User: How does a nanobody grip a site where exposed strand edges, aromatic rings and charges of both signs lie close together? The target is a DUF5655 domain-containing protein from Fusobacterium.

Target sequence: MSTWKFDDNFGYMESREYLDQIMKEFNDLFKTDGLLLNKTSVGIRFDSFKGYDISIEAFFIKVPRLDYKIEIFRIEQPLVKEYPITVFNSIVKQNEECWDIESLKEAVERITTSRRLNDIINNLRSRVLYAY

Starting nanobody: QVQLVESGGGLVQPGRSLRLSCAASGYDIKYSAMAWYRQAPGKQRELVASINSRGDGEYADSVKGRFTISRDNGKNTVYLQMNSLKPEDTAVYYCNVNNGEYWGQGTQVTVSS

In silico complex, binder last:
Amino acid sequence: MSTWKFDDNFGYMESREYLDQIMKEFNDLFKTDGLLLNKTSVGIRFDSFKGYDISIEAFFIKVPRLDYKIEIFRIEQPLVKEYPITVFNSIVKQNEECWDIESLKEAVERITTSRRLNDIINNLRSRVLYAY
Amino acid sequence: QVQLVESGGGLVQPGRSLRLSCAASGYDIKYSAMAWYRQAPGKQRELVASINSRGDGEYADSVKGRFTISRDNGKNTVYLQMNSLKPEDTAVYYCNVNNGEYWGQGTQVTVSS
């Protein structure tokens, strides 16, 4: 009999699938403009109040033609469970806690549909256009 | 333009109580975790209590059972009820949005006989 017993119920995390989808959507829309949405790991932080480790990822628009990037939001997610997720809006320096996929989508969409982000994207597209 | 304004500090004797308030403007706190920090002279700022967007509070061991964090989203305000105050609680108290960059001037709490 094994020391380890587990229910082998390996599956996709819906939050990860959603975040991958929005990156793909951005890249499909703006790749021909020379803009890419990428993510990078910032690190893992232990939260002594919550008693678990938190993974931190930053999402940024890269503009290779300009050798430029700008962080637009961060995701803080527990390492050992899916929720809660904190979405940090890097542009306006505000955050939202998300307890399910619906609130995660709403928080991210407040960023991705914002006038502030739209203005940033269009300015970068123009600079790339005039760089040719 | 987020503003967080702390109030309710003062000079009190050990064993007494104070209630701190943090009024937010330019930002709707209902979606965010909010926290109280404190900084004594010559020490680093430390996290005292936090409250998540669902209203659940968490506390540093040094204040558990004595301090209660609460929120009133309708008033866009966070509170810290501090009971059984000790000289070791003497500090400037700040509220902050979790991972936020915005700090006010804070409110001084002094516990002395």

Expert: It has to replace the water it displaces with suitable partners. Initially, binder CDR1 hydrogen-bonds to target N95 and E97, CDR2 covers target F49 and W99, and CDR3 reaches target K93. Numbering is sequential along each chain, not an antibody scheme. All structures and binding outcomes here are computed, not measured.

User: Would you expect the first round, N52E and E58S in CDR2 with Y102W in CDR3, to destabilise the complex?

Expert: No, predicted stability stays about the same. Binder E52 keeps packing on target W99 and adds a salt bridge to target K50, while position 58 still touches target F49. Binder W102 rests on target K93 but lacks tyrosine's hydrogen bond to the target V92 backbone. Gains and losses may cancel, and the start remains the current lead.

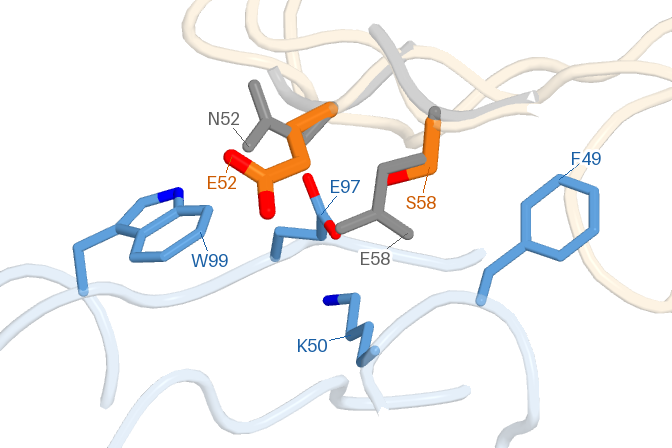
N52E and E58S near target F49, K50, E97 and W99, with old side chains gray, new ones orange and target residues blue. Dashes in these pictures mark polar contacts in a single prediction; only those that persist from model to model count as bonds in the text.

User: Is E58M likely to make the binder stickier?

Expert: No, binding is likely unchanged. Methionine lies against target F49 as glutamate does, so a greasier side chain apparently adds little here. E58 stays.

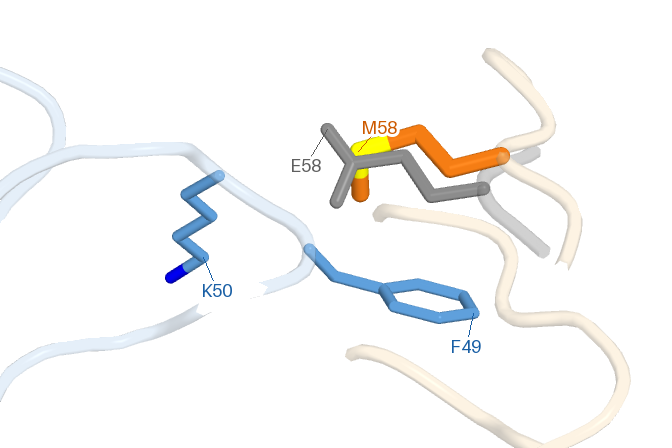
E58M beside target F49 and K50.

User: Does Y102I cost us any binding?

Expert: No, predicted binding holds. Isoleucine loses the hydrogen bond to target V92 and the packing on target K93, suggesting that neither is essential. With no gain, the lead keeps Y102.

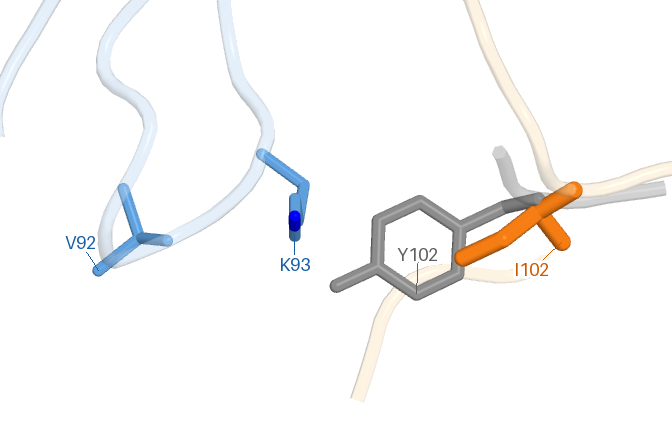
Y102I beside target V92 and K93.

User: Sort R54Y, in CDR2, into a bin: stronger binder, weaker binder or no change.

Expert: Much weaker, by prediction, and it is dropped. Binder R54 lies on target W99, a pairing well suited to arginine's flat, charged tip. The tyrosine variant has no reliable modelled pose, so the cause is uncertain.

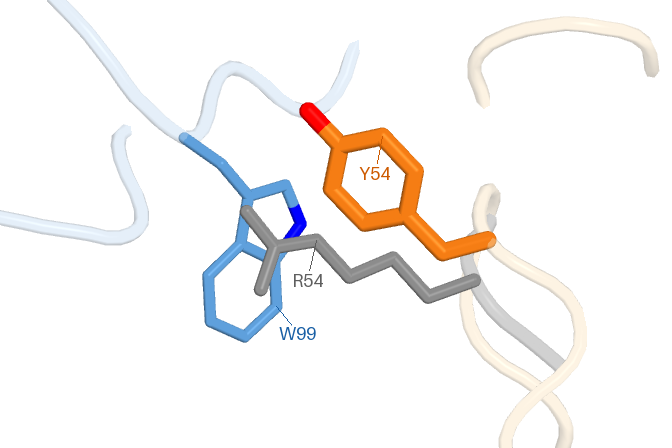
R54Y beside target W99.

User: Would Y31F, in CDR1, destabilise the complex?

Expert: No, stability likely stays the same. Phenylalanine keeps the packing on target E96 and the backbone bond to target E97. It also touches target R110, while binder E101 stops packing on target K93. The hydroxyl seems dispensable, but the lead is unchanged.

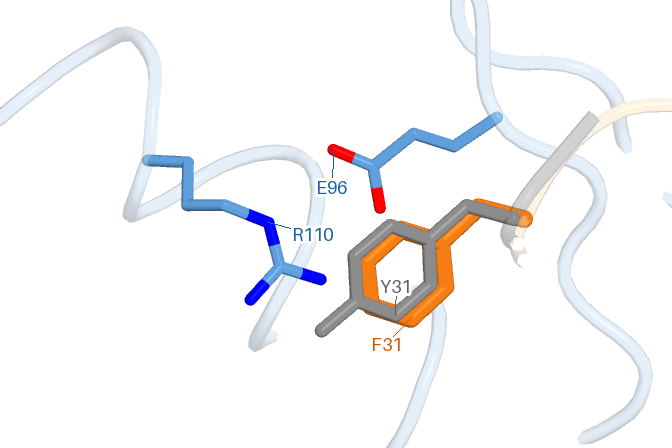
Y31F beside target E96 and R110.

User: Is Y31R likely to make it stickier?

Expert: Yes, likely stickier. Arginine preserves the packing and backbone bond and adds a salt bridge to target E96, which neither aromatic ring can offer. That attraction probably outweighs the nearby positive charge of target R110. This becomes the current lead.

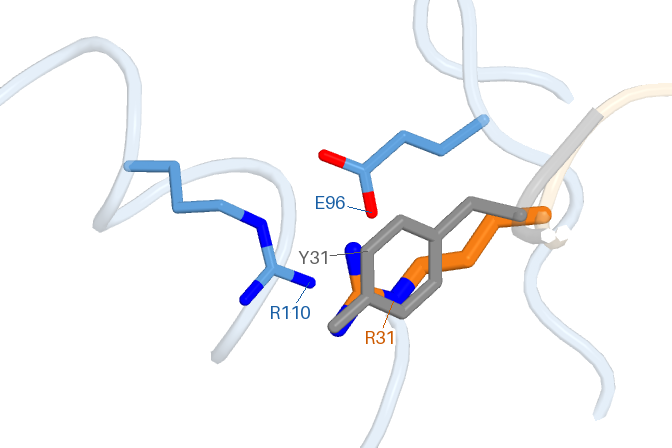
Y31R beside target E96 and R110.

User: Do R31Y and A33R, both in CDR1, cost us anything?

Expert: Yes, predicted binding falls, so both are discarded. Restoring tyrosine removes the salt bridge to target E96, undoing the previous gain. Binder A33 packs on target E97, whereas R33 puts positive charge near target K50, and binder S50 loses touch with target F49. Repulsion may add to the loss, though this round cannot isolate it.

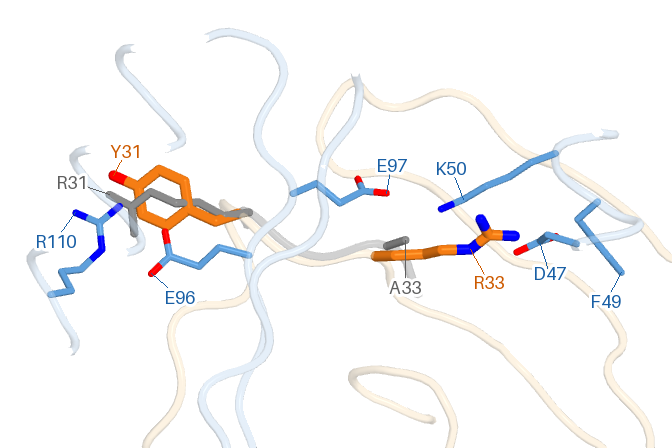
R31Y and A33R among target D47, F49, K50, E96, E97 and R110.

User: Which bin for S53A in CDR2 with N99Y in CDR3?

Expert: Predicted weaker, so the lead stands. Lacking a hydroxyl, binder A53 loses the side-chain hydrogen bonds to target E97 and W99, though its backbone bond survives. Binder Y99 trades a hydrogen bond to target E76 for packing on target R45, T86 and N95. The salt bridge from binder E101 to target K93 also disappears. Either mutation could be responsible.

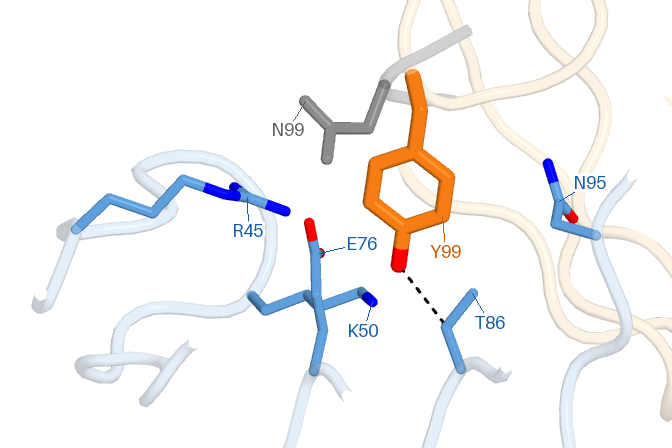
N99Y among target R45, K50, E76, T86 and N95.

User: Would S32M, S53D and V97F, one in each CDR, destabilise the complex?

Expert: Yes, it is likely destabilised severely, and none is kept. In the lead, binder S32 bonds to target N95, binder S53 bonds to target E97 and W99, and binder V97 only grazes target N95. The variant yields no trustworthy pose. Crowding near target N95 or repulsion between aspartate and target E97 is plausible but unresolved.

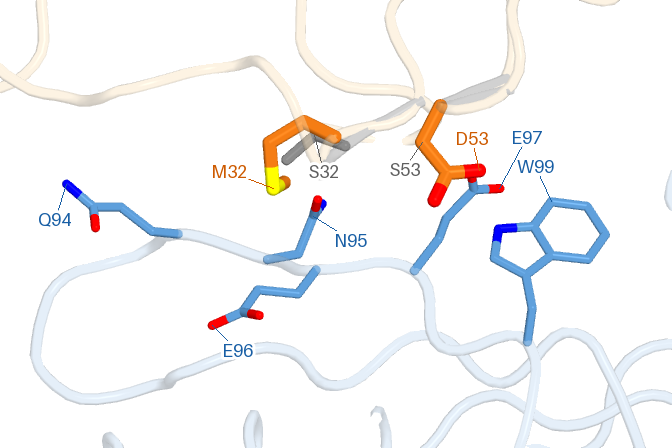
S32M and S53D overlaid on the lead's pose, near target Q94, N95, E96, E97 and W99.

User: Is V97Q likely to make the binder stickier?

Expert: Yes, likely stickier. Glutamine's longer, polar side chain hydrogen-bonds to the target N95 backbone, which valine's cannot do. Binder Y27 gives up its own bond to that backbone, so the new partner may simply be better placed. Q97 joins the lead.

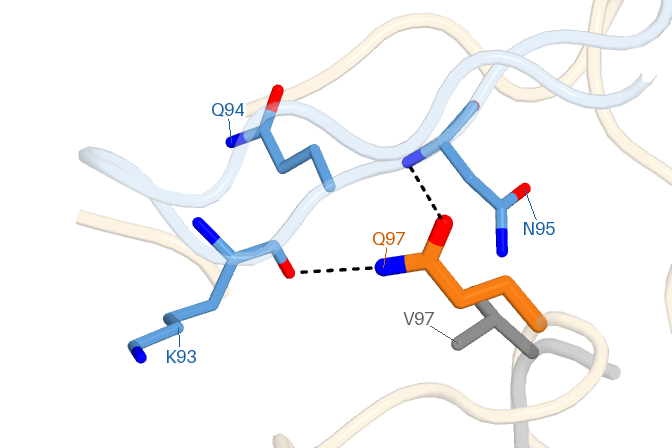
V97Q beside target K93, Q94 and N95.

User: Do A33E in CDR1 and N98Y in CDR3 cost us binding?

Expert: No, the prediction is a gain, and both carry forward. Binder E33 forms a salt bridge with target K50, despite sitting near the negative target E97. Binder N98 offers only a backbone bond to target N95, whereas Y98 hydrogen-bonds to target D47 and packs on target D47, F49 and K50. Both look useful, but their contributions cannot be separated.

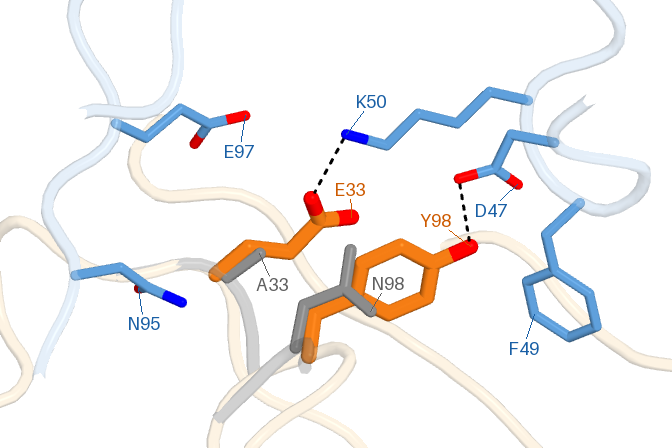
N98Y and A33E among target D47, F49, K50, N95 and E97.

User: Stronger, weaker or no change for E58N?

Expert: No predicted change, so the lead keeps E58. Asparagine still contacts target F49, and binder Q97 picks up another bond to target N95. Position 58 again seems tolerant.

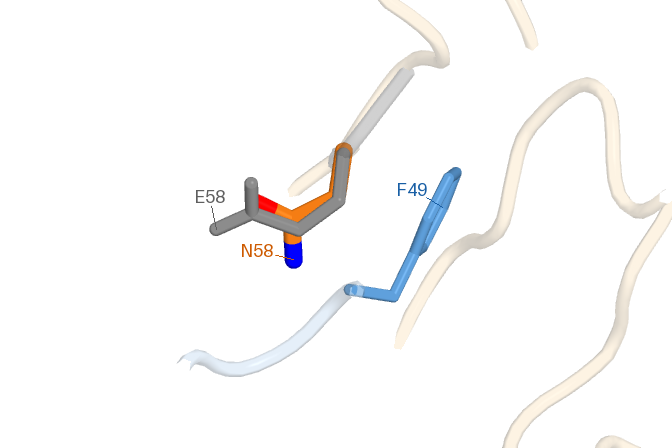
E58N beside target F49.

User: Would S50D, in CDR2, destabilise the complex?

Expert: Yes, a large destabilisation is predicted, and S50 stays. Aspartate packs on target F49 just as serine does, and binder Q97 even gains a bond to target N95, so the contacts do not explain it. One possibility is the cost of stripping water from a carboxylate pressed against a nonpolar ring.

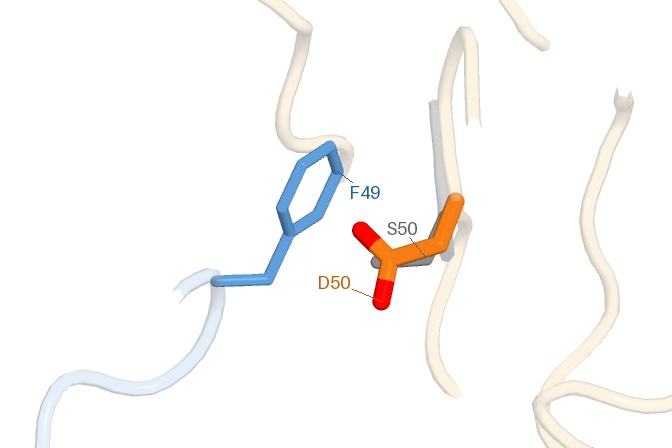
S50D beside target F49.

User: Are R54G and Y59I, in CDR2, likely to make it stickier?

Expert: No, likely less sticky, and neither is retained. Glycine leaves no side chain to cover target W99, and binder S53 loses its bond to that tryptophan. Position 59 merely brushes target F49 either way. That points toward R54G, although Y59I could affect the binder's own structure.

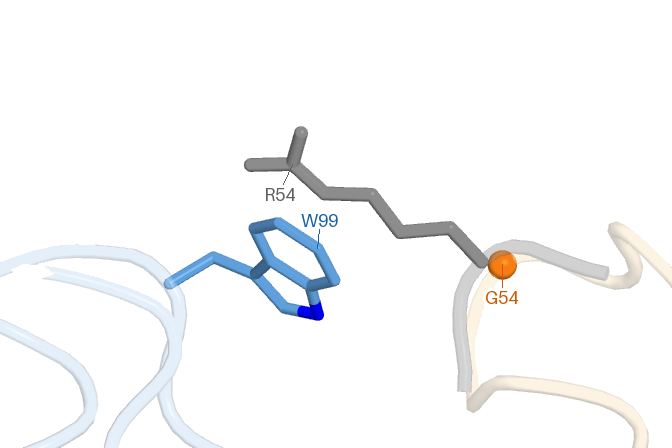
R54G beside target W99.

User: Do E58N, N99Y and Y102N together cost us anything?

Expert: No, predicted binding improves, giving a new lead. Binder N58 stays on target F49, and Y99 packs on target R45, which asparagine scarcely reaches. Binder N102 replaces tyrosine's contacts with a hydrogen bond to the target K93 backbone, which binder Q97 now also bonds to. Since E58N alone is neutral, the CDR3 pair probably matters more, though neither member is isolated.

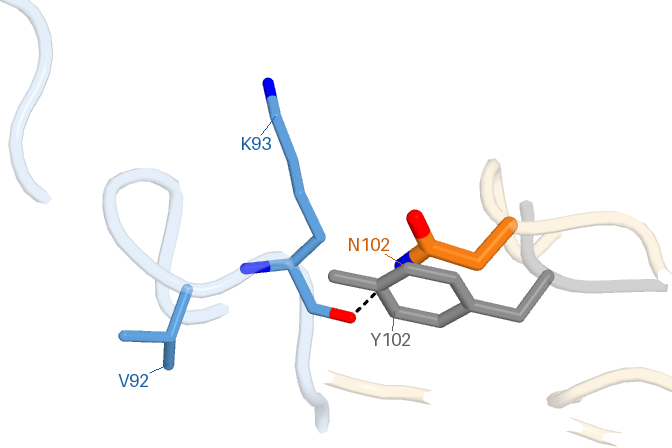
Y102N beside target V92 and K93.

User: Which bin for S53N and R54M in CDR2 with Y98L in CDR3?

Expert: Predicted much weaker, so all are rejected. Binder N53 still bonds to target E97 and W99, and M54 still covers that tryptophan, though without a positive charge. Binder L98 loses tyrosine's hydrogen bond to target D47 and its packing on target D47 and K50. Binder Y99 takes up a bond to target D47, but binder Q97 releases the target K93 backbone. Y98L loses the most visible contacts, yet the blame may be shared.

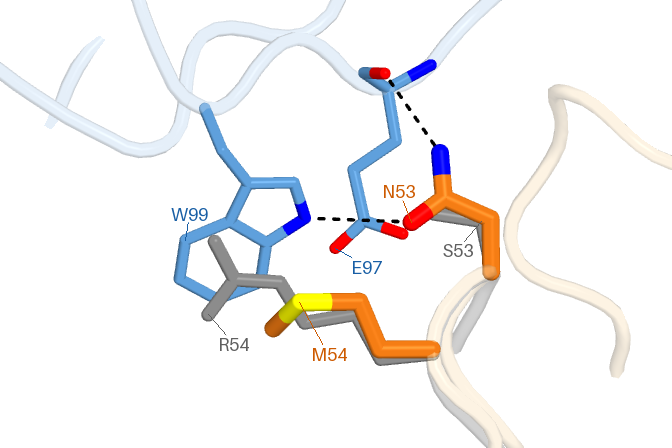
S53N and R54M beside target E97 and W99.

User: Which design comes out best overall?

Expert: The current lead, carrying Y31R, A33E, E58N, V97Q, N98Y, N99Y and Y102N. It is predicted to bind far better than the start, with a confidently modelled interface.

Final nanobody: QVQLVESGGGLVQPGRSLRLSCAASGYDIKRSEMAWYRQAPGKQRELVASINSRGDGNYADSVKGRFTISRDNGKNTVYLQMNSLKPEDTAVYYCNQYYGENWGQGTQVTVSS

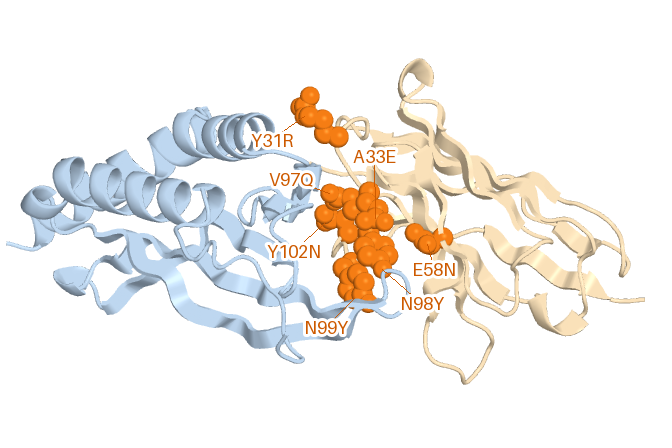
The final complex, with the target pale blue, the binder pale orange and side chains that differ from the start as orange spheres.

User: What does this target want from a binder?

Expert: The predictions favor hydrogen bonding along the target strand from K93 to E97, supported by matched charges and covered aromatics. The clearest gains are arginine at binder 31, pairing with target E96, and glutamine at binder 97, reaching the strand's backbone. Small hydroxyls at binder 32 and 53 supply further bonds, though neither is tested alone.

Around target D47 and K50, the predictions favor binder E33 and Y98 as a pair, an acid for the lysine and a hydroxyl-bearing ring for packing and bonding. Target W99 appears to want binder R54, since every variant replacing it fares worse. Target F49 suits a small, neutral residue at binder 50, while position 58 is permissive. Binder 102 also tolerates variety, with N102 and Y99 favored in combination.

The predictions argue against aspartate at binder 50 and tyrosine at binder 54, and more tentatively against positive charge at binder 33 or losing the ring at binder 98.